Editing a minibinder against a DUF427 domain-containing protein

The starting design was a helical minibinder of 65 residues, lying with its second and third helices against a patch of loops and strands on its target, a DUF427 domain-containing protein. Nothing was tested at the bench: all structures and effects on binding are a model's predictions.

Target sequence: MARAVWNGTVLAESDQFELVEGNVYFPPSAIHSEYFKESSTHTTCSWKGVASYYTLSVNGQENPDAAWYYPEPKDAAKNIQGYIAFWKGVKVEK

Starting design: SDDEIVAMLEVIMKRMTKEELMAFKEFLDDMLLELYEGDSSSAEKRRIVRFFTQIIAIINELLRQ

Predicted starting complex, target first:
């Protein structure tokens, strides 16, 4: 069971997840979408593709760009298509 | 050994700035792209992919702190 927690709130929880480069990637069905806001931030990983970001919003507090996902990953990262990973103070347990 | 090299790199990486760590990760991800696009599944290729991935995982942990 993997879990992502921020500001006292569970953002994601799943028995199914991927581990890539030490990051836990949660399936999109496992997030509590009410806490996620689309961001215009994008970054590029040469072998994974273009990452899109979410801003987390919990109890009136925001954590900009604290989650990312690859909507159209390159071949070597197809196993995490649409999966969500966290940073910037989000506690991830597995 | 690879484990000894990784341990030495971790000591060095703890002294690097976040900007330097991000640049190093980008370089290693570029190398991983070359390896994944190559037409080889040799044991040596798998070892190198594991080695680079290990280093990147450490970088990611340092960036999360």
């Amino acid at each position: 069971m993997a879990r992502a927690v921020w500001n006292g709130t569970v953002l994601a929880e799943s028995d199914q997840f991927e581990l890539v480069e030490g990051n836990v990637y949660f399936p999109p069905s496992a997030i509590h979408s009410e806490y996620f806001k689309e961001s215009s931030t994008h970054t590029t990983c040469s072998w994974k593709g273009v990452a899109s970001y979410y801003t987390l919003s919990v109890n009136g507090q925001e954590n900009p760009d604290a989650a990312w996902y690859y909507p159209e990953p390159k071949d070597a990262a197809k196993n995490i298509q649409g999966y969500i990973a966290f940073w910037k103070g989000v506690k991830v347990e597995k | 050994s690879d484990d000894e090299i990784v341990a030495m790199l971790e000591v060095i990486m703890k002294r690097m700035t976040k900007e330097e760590l991000m640049a190093f990760k980008e370089f290693l991800d570029d190398m991983l792209l070359e390896l994944y696009e190559g037409d080889s599944s040799s044991a040596e290729k798998r070892r190198i992919v594991r080695f680079f991935t290990q280093i990147i995982a450490i970088i990611n942990e340092l960036l999360r702190q």

The binder's second helix gathered around Trp47, in a target loop. On that helix, Asp29 lay against the target's Cys45 and Trp47 and hydrogen bonded to the tryptophan, while sitting close to the like charge of the target's Glu21. Asp30 hydrogen bonded to the target's Ser46. The binder's Leu32, Leu33 and Tyr36 all touched Trp47, with Leu33 also reaching Ser46 and Tyr36 reaching the target's Ala76.

The third helix faced the target loop bearing Glu21. The binder's Thr53, Ile56 and Ala57 rested against that glutamate, and Asn60 hydrogen bonded to its backbone. Farther along the helix, Arg64 hydrogen bonded to the target's Asn23. Each mutant was made from the best design so far, called the incumbent, and compared with it.

The mutant L33E ranked far lower than the starting design. The binder's Leu33 had supplied a nonpolar surface against the target's Ser46 and Trp47, and with glutamate there the model could not place the binder reliably. A carboxylate is costly to remove from water, which probably made it a poor partner for the tryptophan ring.

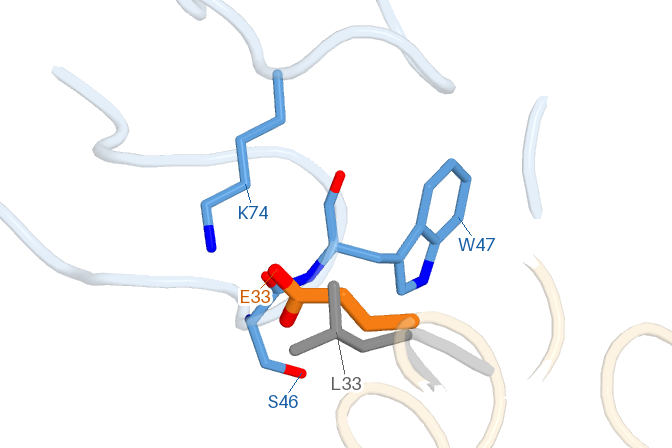
L33E is overlaid on the earlier design's pose near target Ser46, Trp47 and Lys74, with the old side chain gray, the new one orange and target residues blue. Dashes in these pictures mark polar contacts in a single prediction; the description keeps to bonds found in a majority of the models.

A mutant combining L33D, A57T and R64T was much less likely to bind, by the model. It had no dependable pose, so only the old contacts could guide an explanation. Aspartate again put a charge beside the target's Trp47, threonine added bulk where Ala57 had met the target's Glu21, and Thr64 was probably too short to reach the target's Asn23. Any of these could have contributed.

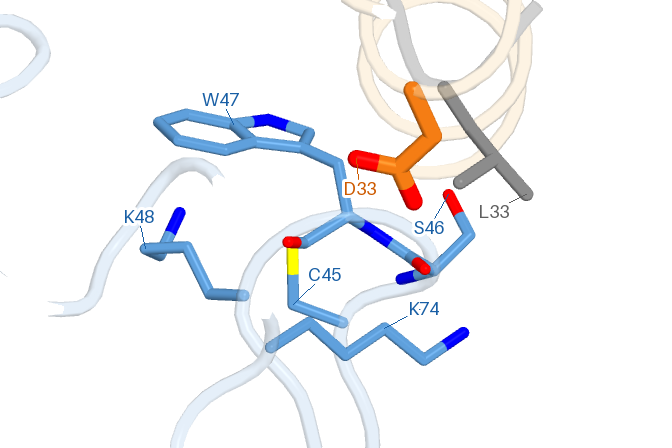
L33D is overlaid on the earlier pose, with target residues including Ser46 and Trp47.

Together, L33V, A57K and N60Q were predicted to be strongly deleterious. Valine kept binder position 33 nonpolar but had less reach toward the target's Trp47. Facing the target's Glu21, lysine offered a complementary charge where only a small alanine had sat, and glutamine lengthened the amide that had bonded to the backbone. The binder's placement became uncertain, perhaps because the side chains no longer fitted in size.

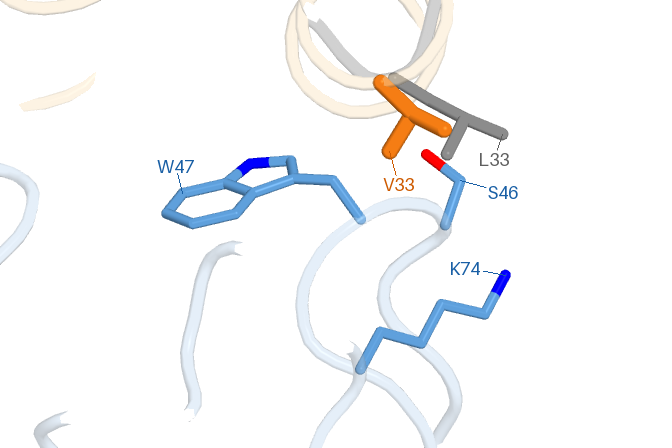
L33V is superimposed on the earlier pose beside target Ser46, Trp47 and Lys74.

With F27M, D30E and T53N, the design was expected to be a far weaker binder. Phe27, on the second helix, had made no lasting contact with the target, though it may have supported the binder's fold. The other edits altered the side chains that met the target's Ser46 and Glu21. No trustworthy complex emerged to show which change mattered.

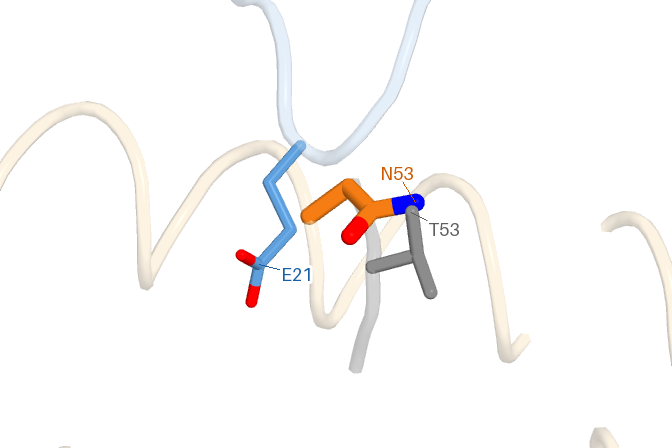
T53N is shown with target Glu21.

The single edit L32K made the design much more likely to bind, by the model. Leucine at this second-helix position had touched only the target's Trp47. Lysine kept that contact and added a salt bridge to the target's Glu21. Its structure suits both jobs, since a hydrocarbon stem can lie along an aromatic ring while the charged tip reaches a carboxylate. It may also have eased the repulsion between Glu21 and the binder's Asp29. This mutant became the incumbent, and Lys32 was carried forward.

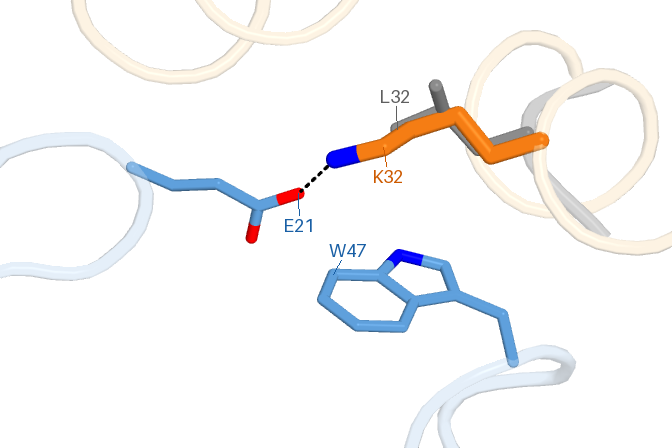
L32K is shown with target Glu21 and Trp47.

D29L ranked far lower than the new incumbent. Removing an acid near the target's Glu21 might have looked helpful, but the binder's Asp29 also hydrogen bonded to Trp47, nestled against Cys45 and, in this incumbent, made a backbone hydrogen bond to Ser46. A leucine side chain cannot accept a hydrogen bond, and the model found no convincing arrangement for the mutant. The aspartate's polar fit was apparently worth more than the repulsion cost.

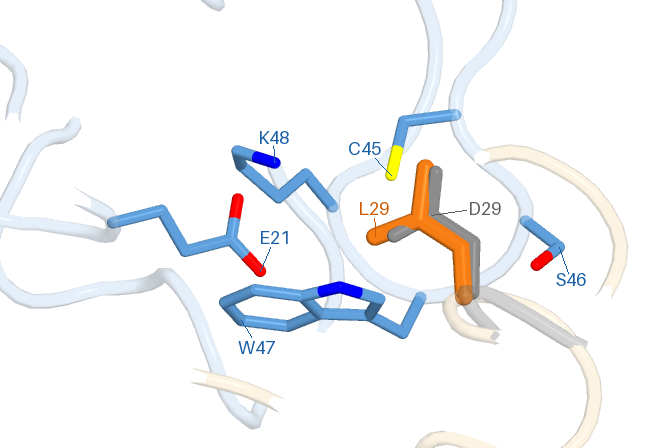
D29L is overlaid on the earlier pose, with target residues including Glu21, Cys45, Ser46 and Trp47.

The mutant carrying D29L, L33M and N60F was expected to be a much weaker binder. It gave up side-chain hydrogen bonds on both helices, to the target's Trp47 and to the backbone of Glu21, and put a more flexible residue in place of the binder's Leu33. Its position on the target was unresolved. Since D29L alone had been so costly, this said little about the other two edits.

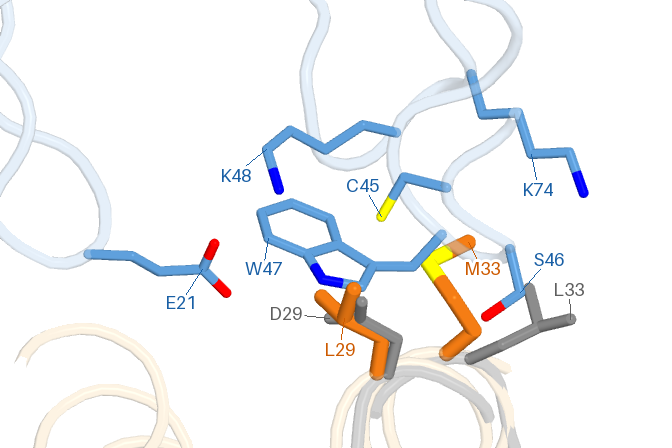
D29L and L33M are superimposed on the earlier pose, with target residues including Glu21, Ser46 and Trp47.

Combining K32V, T53H and N60K left the design far less likely to bind, by the model. Valine could not form the salt bridge to the target's Glu21, histidine brought a ring up against that residue, and lysine replaced the asparagine bonded to its backbone. No reliable pose was found, so a positive charge at binder position 60 did not seem to compensate in this combination.

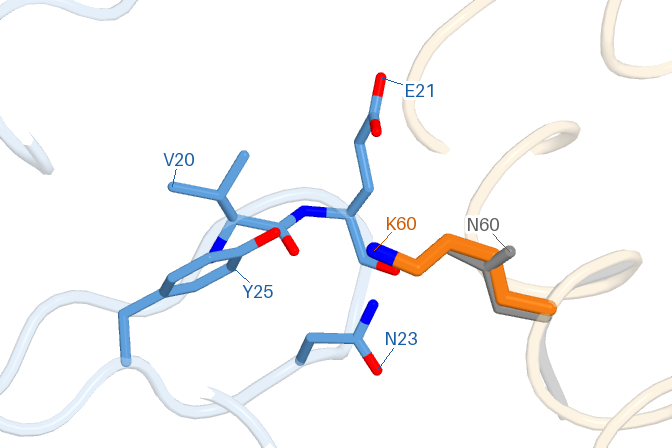
N60K is overlaid on the earlier pose near target Val20, Glu21, Asn23 and Tyr25.

The set K32E, Y36F and N60S was predicted to be highly deleterious. Glutamate at binder position 32 would face the target's Glu21 with a like charge, a plausible reason why the model no longer settled on a complex. However, Y36F also removed a hydroxyl from the ring beside the target's Trp47 and Ala76, and N60S shortened a hydrogen-bonding side chain, so the charge reversal could not be singled out.

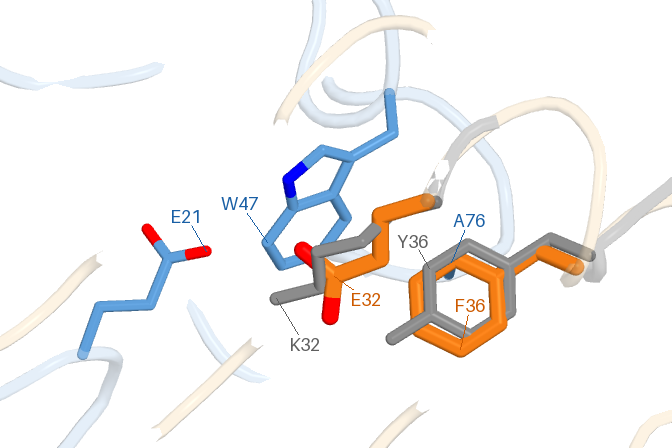
K32E and Y36F are laid over the earlier pose with target Glu21, Trp47 and Ala76.

On its own, L33S ranked far below the incumbent. Serine is small and polar, and would cover little of the surface that leucine had occupied on the target's Ser46 and Trp47. The binder lost its well-defined placement. Read alongside L33E, this suggested that losing the nonpolar bulk was harmful even when no charge was introduced.

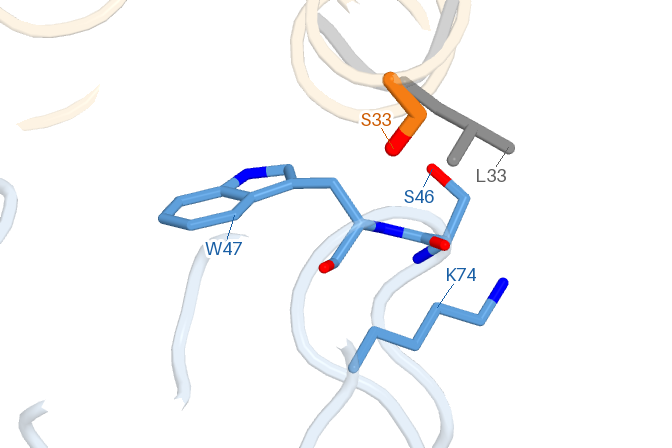
L33S is overlaid on the earlier pose beside target Ser46, Trp47 and Lys74.

The D30E mutant was expected to be a far weaker binder. In the incumbent, Asp30 held the target's Ser46 through both side-chain and backbone hydrogen bonds. Glutamate has the same charge and is just one methylene longer, yet the model could not dock this mutant with any certainty. Hydrogen bonds are sensitive to distance and angle, so the extra length probably carried the carboxylate out of position.

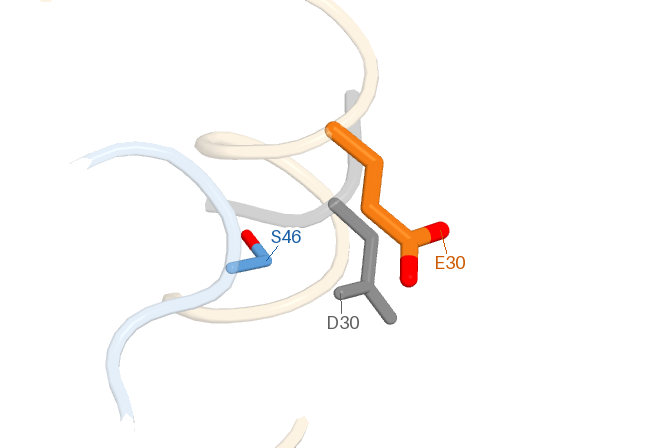
D30E is shown with target Ser46.

By the model, a mutant with L33F, N60D and R64Y was much less likely to bind. Phenylalanine may have been too bulky beside the target's Ser46 and Trp47. Aspartate removed the hydrogen-bond donor of the binder's Asn60 and added negative charge near the target's Glu21, while tyrosine replaced the arginine that had reached Asn23. Without a credible pose or separate mutants, these effects could not be untangled.

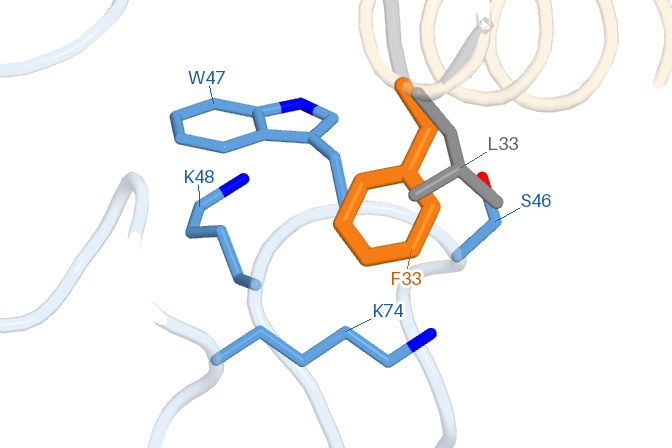
L33F is superimposed on the earlier pose near target Ser46, Trp47, Lys48 and Lys74.

D29V was predicted to be severely deleterious. Like leucine at this binder position, valine removed the like charge near the target's Glu21 but could not accept the hydrogen bond from Trp47, and the pose again became uncertain. Valine is also a poor helix former, but leucine is a good one, so the lost carboxylate was the likelier common cause.

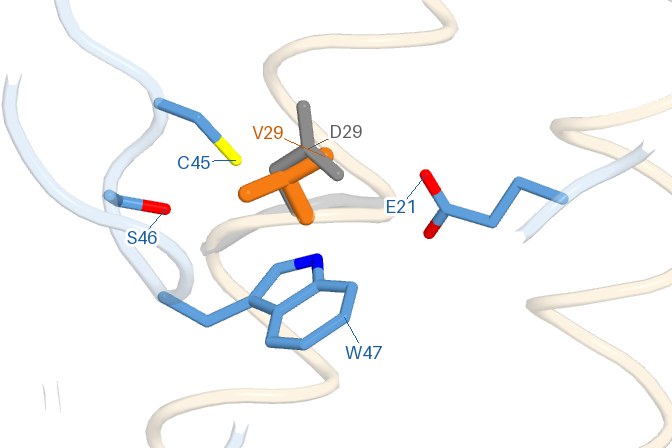
D29V is overlaid on the earlier pose with target Glu21, Cys45, Ser46 and Trp47.

The mutant Y36K ranked much lower than the incumbent. The binder's Tyr36 had laid a broad ring against the target's Trp47 and Ala76, and with lysine there no clear binding mode remained. A thin, flexible chain probably could not replace that surface, and the tyrosine's contacts had included no acidic residue to reward a positive charge.

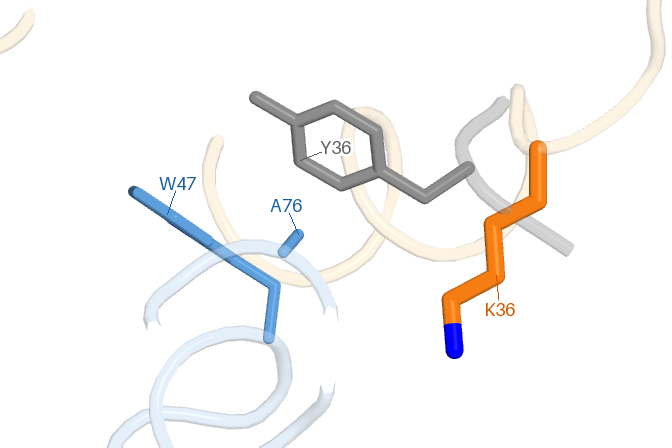
Y36K is laid over the earlier pose beside target Trp47 and Ala76.

D39K was predicted to be roughly neutral. Position 39 lay in the binder's loop between the second and third helices, and neither aspartate nor lysine made a persistent contact with the target. That probably explained why even a charge reversal was tolerated. The edit was not kept.

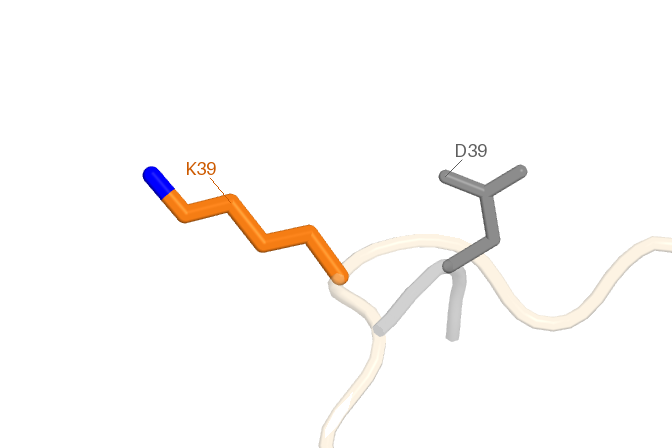
D39K is shown with no target residue near enough to draw.

With D30E, K32L and D39S together, the design was expected to be a much weaker binder. Restoring leucine at binder position 32 gave up the salt bridge to the target's Glu21, and D30E, facing the target's Ser46, had already been costly alone. The complex was again poorly defined. The loop edit was the least likely culprit, though it was not isolated.

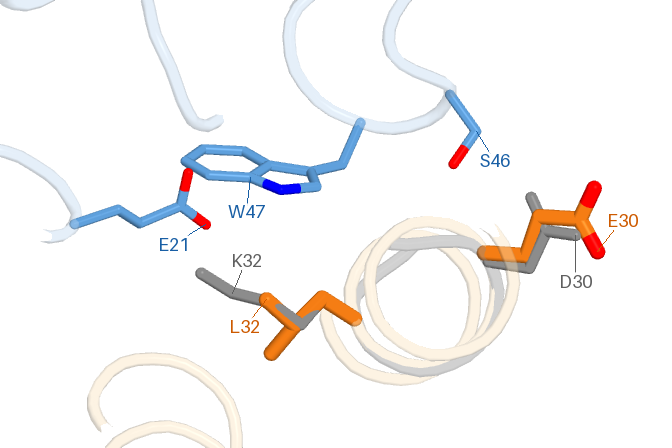
K32L and D30E are overlaid on the earlier pose with target Glu21, Ser46 and Trp47.

The mutant combining M22F, T53S and I58V ranked higher than the incumbent. Met22, on the binder's second helix, had made no regular contact with the target, whereas Phe22 rested against the target's Trp87. The binder's Arg64 gained a contact with the same tryptophan. On the third helix, Ser53 only grazed the target's Glu21, which threonine had pressed against, and position 58 had no consistent target contact before or after. Both a phenyl ring and an arginine pair well with tryptophan, so the wider interface was a reasonable explanation, although no edit was tested alone. All three were carried forward in the new incumbent.

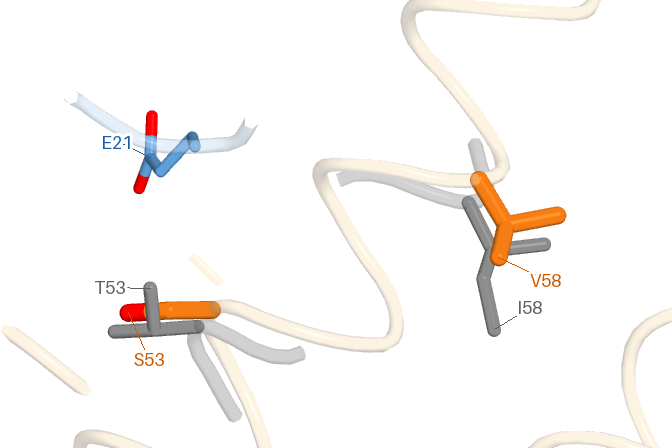
T53S and I58V are shown with target Glu21.

M8R left the design about as likely to bind as before, by the model. This position lay on the binder's first helix, where neither methionine nor arginine engaged the target in a sustained way, so the new charge presumably had little to act on. The incumbent was retained.

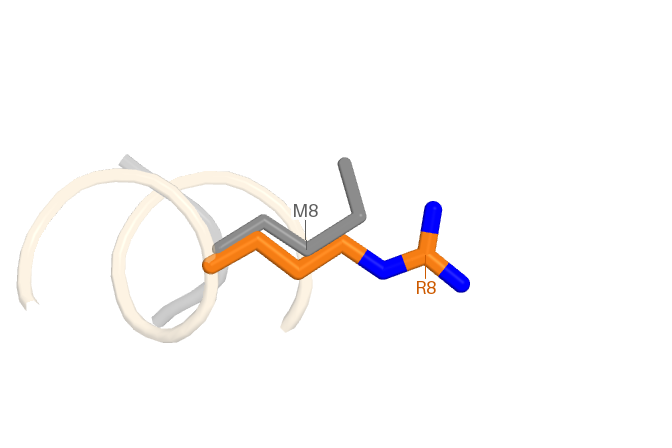
M8R is shown with no target residue close enough to include.

The best design overall carried M22F, L32K, T53S and I58V. It ranked far higher than the starting design, and its interface was predicted with confidence.

Final design: SDDEIVAMLEVIMKRMTKEELFAFKEFLDDMKLELYEGDSSSAEKRRIVRFFSQIIAVINELLRQ

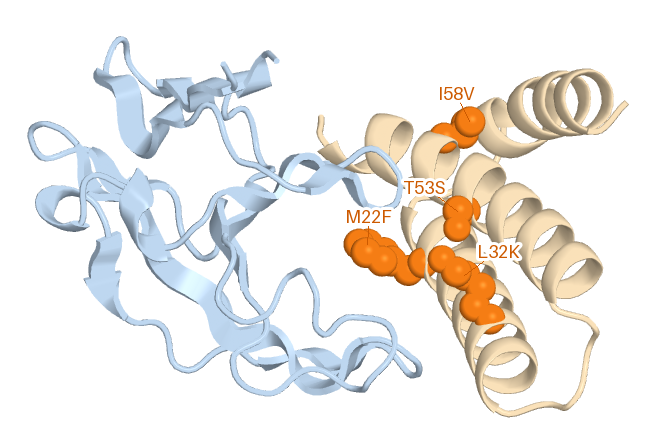
The whole final complex is shown with the target pale blue, the binder pale orange and the side chains that differ from the start as orange spheres.

The predictions favored a binder whose second helix surrounded the target's Trp47 while answering the charge of its Glu21. That meant lysine at binder position 32 to serve both residues, leucine at 33 and a broad ring such as tyrosine at 36, with short aspartates at 29 and 30 to hydrogen bond to the target's Trp47 and Ser46. On the third helix, the favored design kept Ile56 and Ala57 against the target's Glu21, Asn60 bonded to its backbone and Arg64 bonded to the target's Asn23, though none of these was probed alone. An aromatic residue at binder position 22, reaching the target's Trp87, appeared useful but was seen only alongside other edits.

The predictions disfavored nonpolar replacements at binder position 29, a longer acid at 30, an acidic or small polar residue at 33 and lysine at 36. Every combination that removed Lys32 or Asn60 also ranked far lower, while added positive charge at positions 8 and 39, outside the interface, made little predicted difference.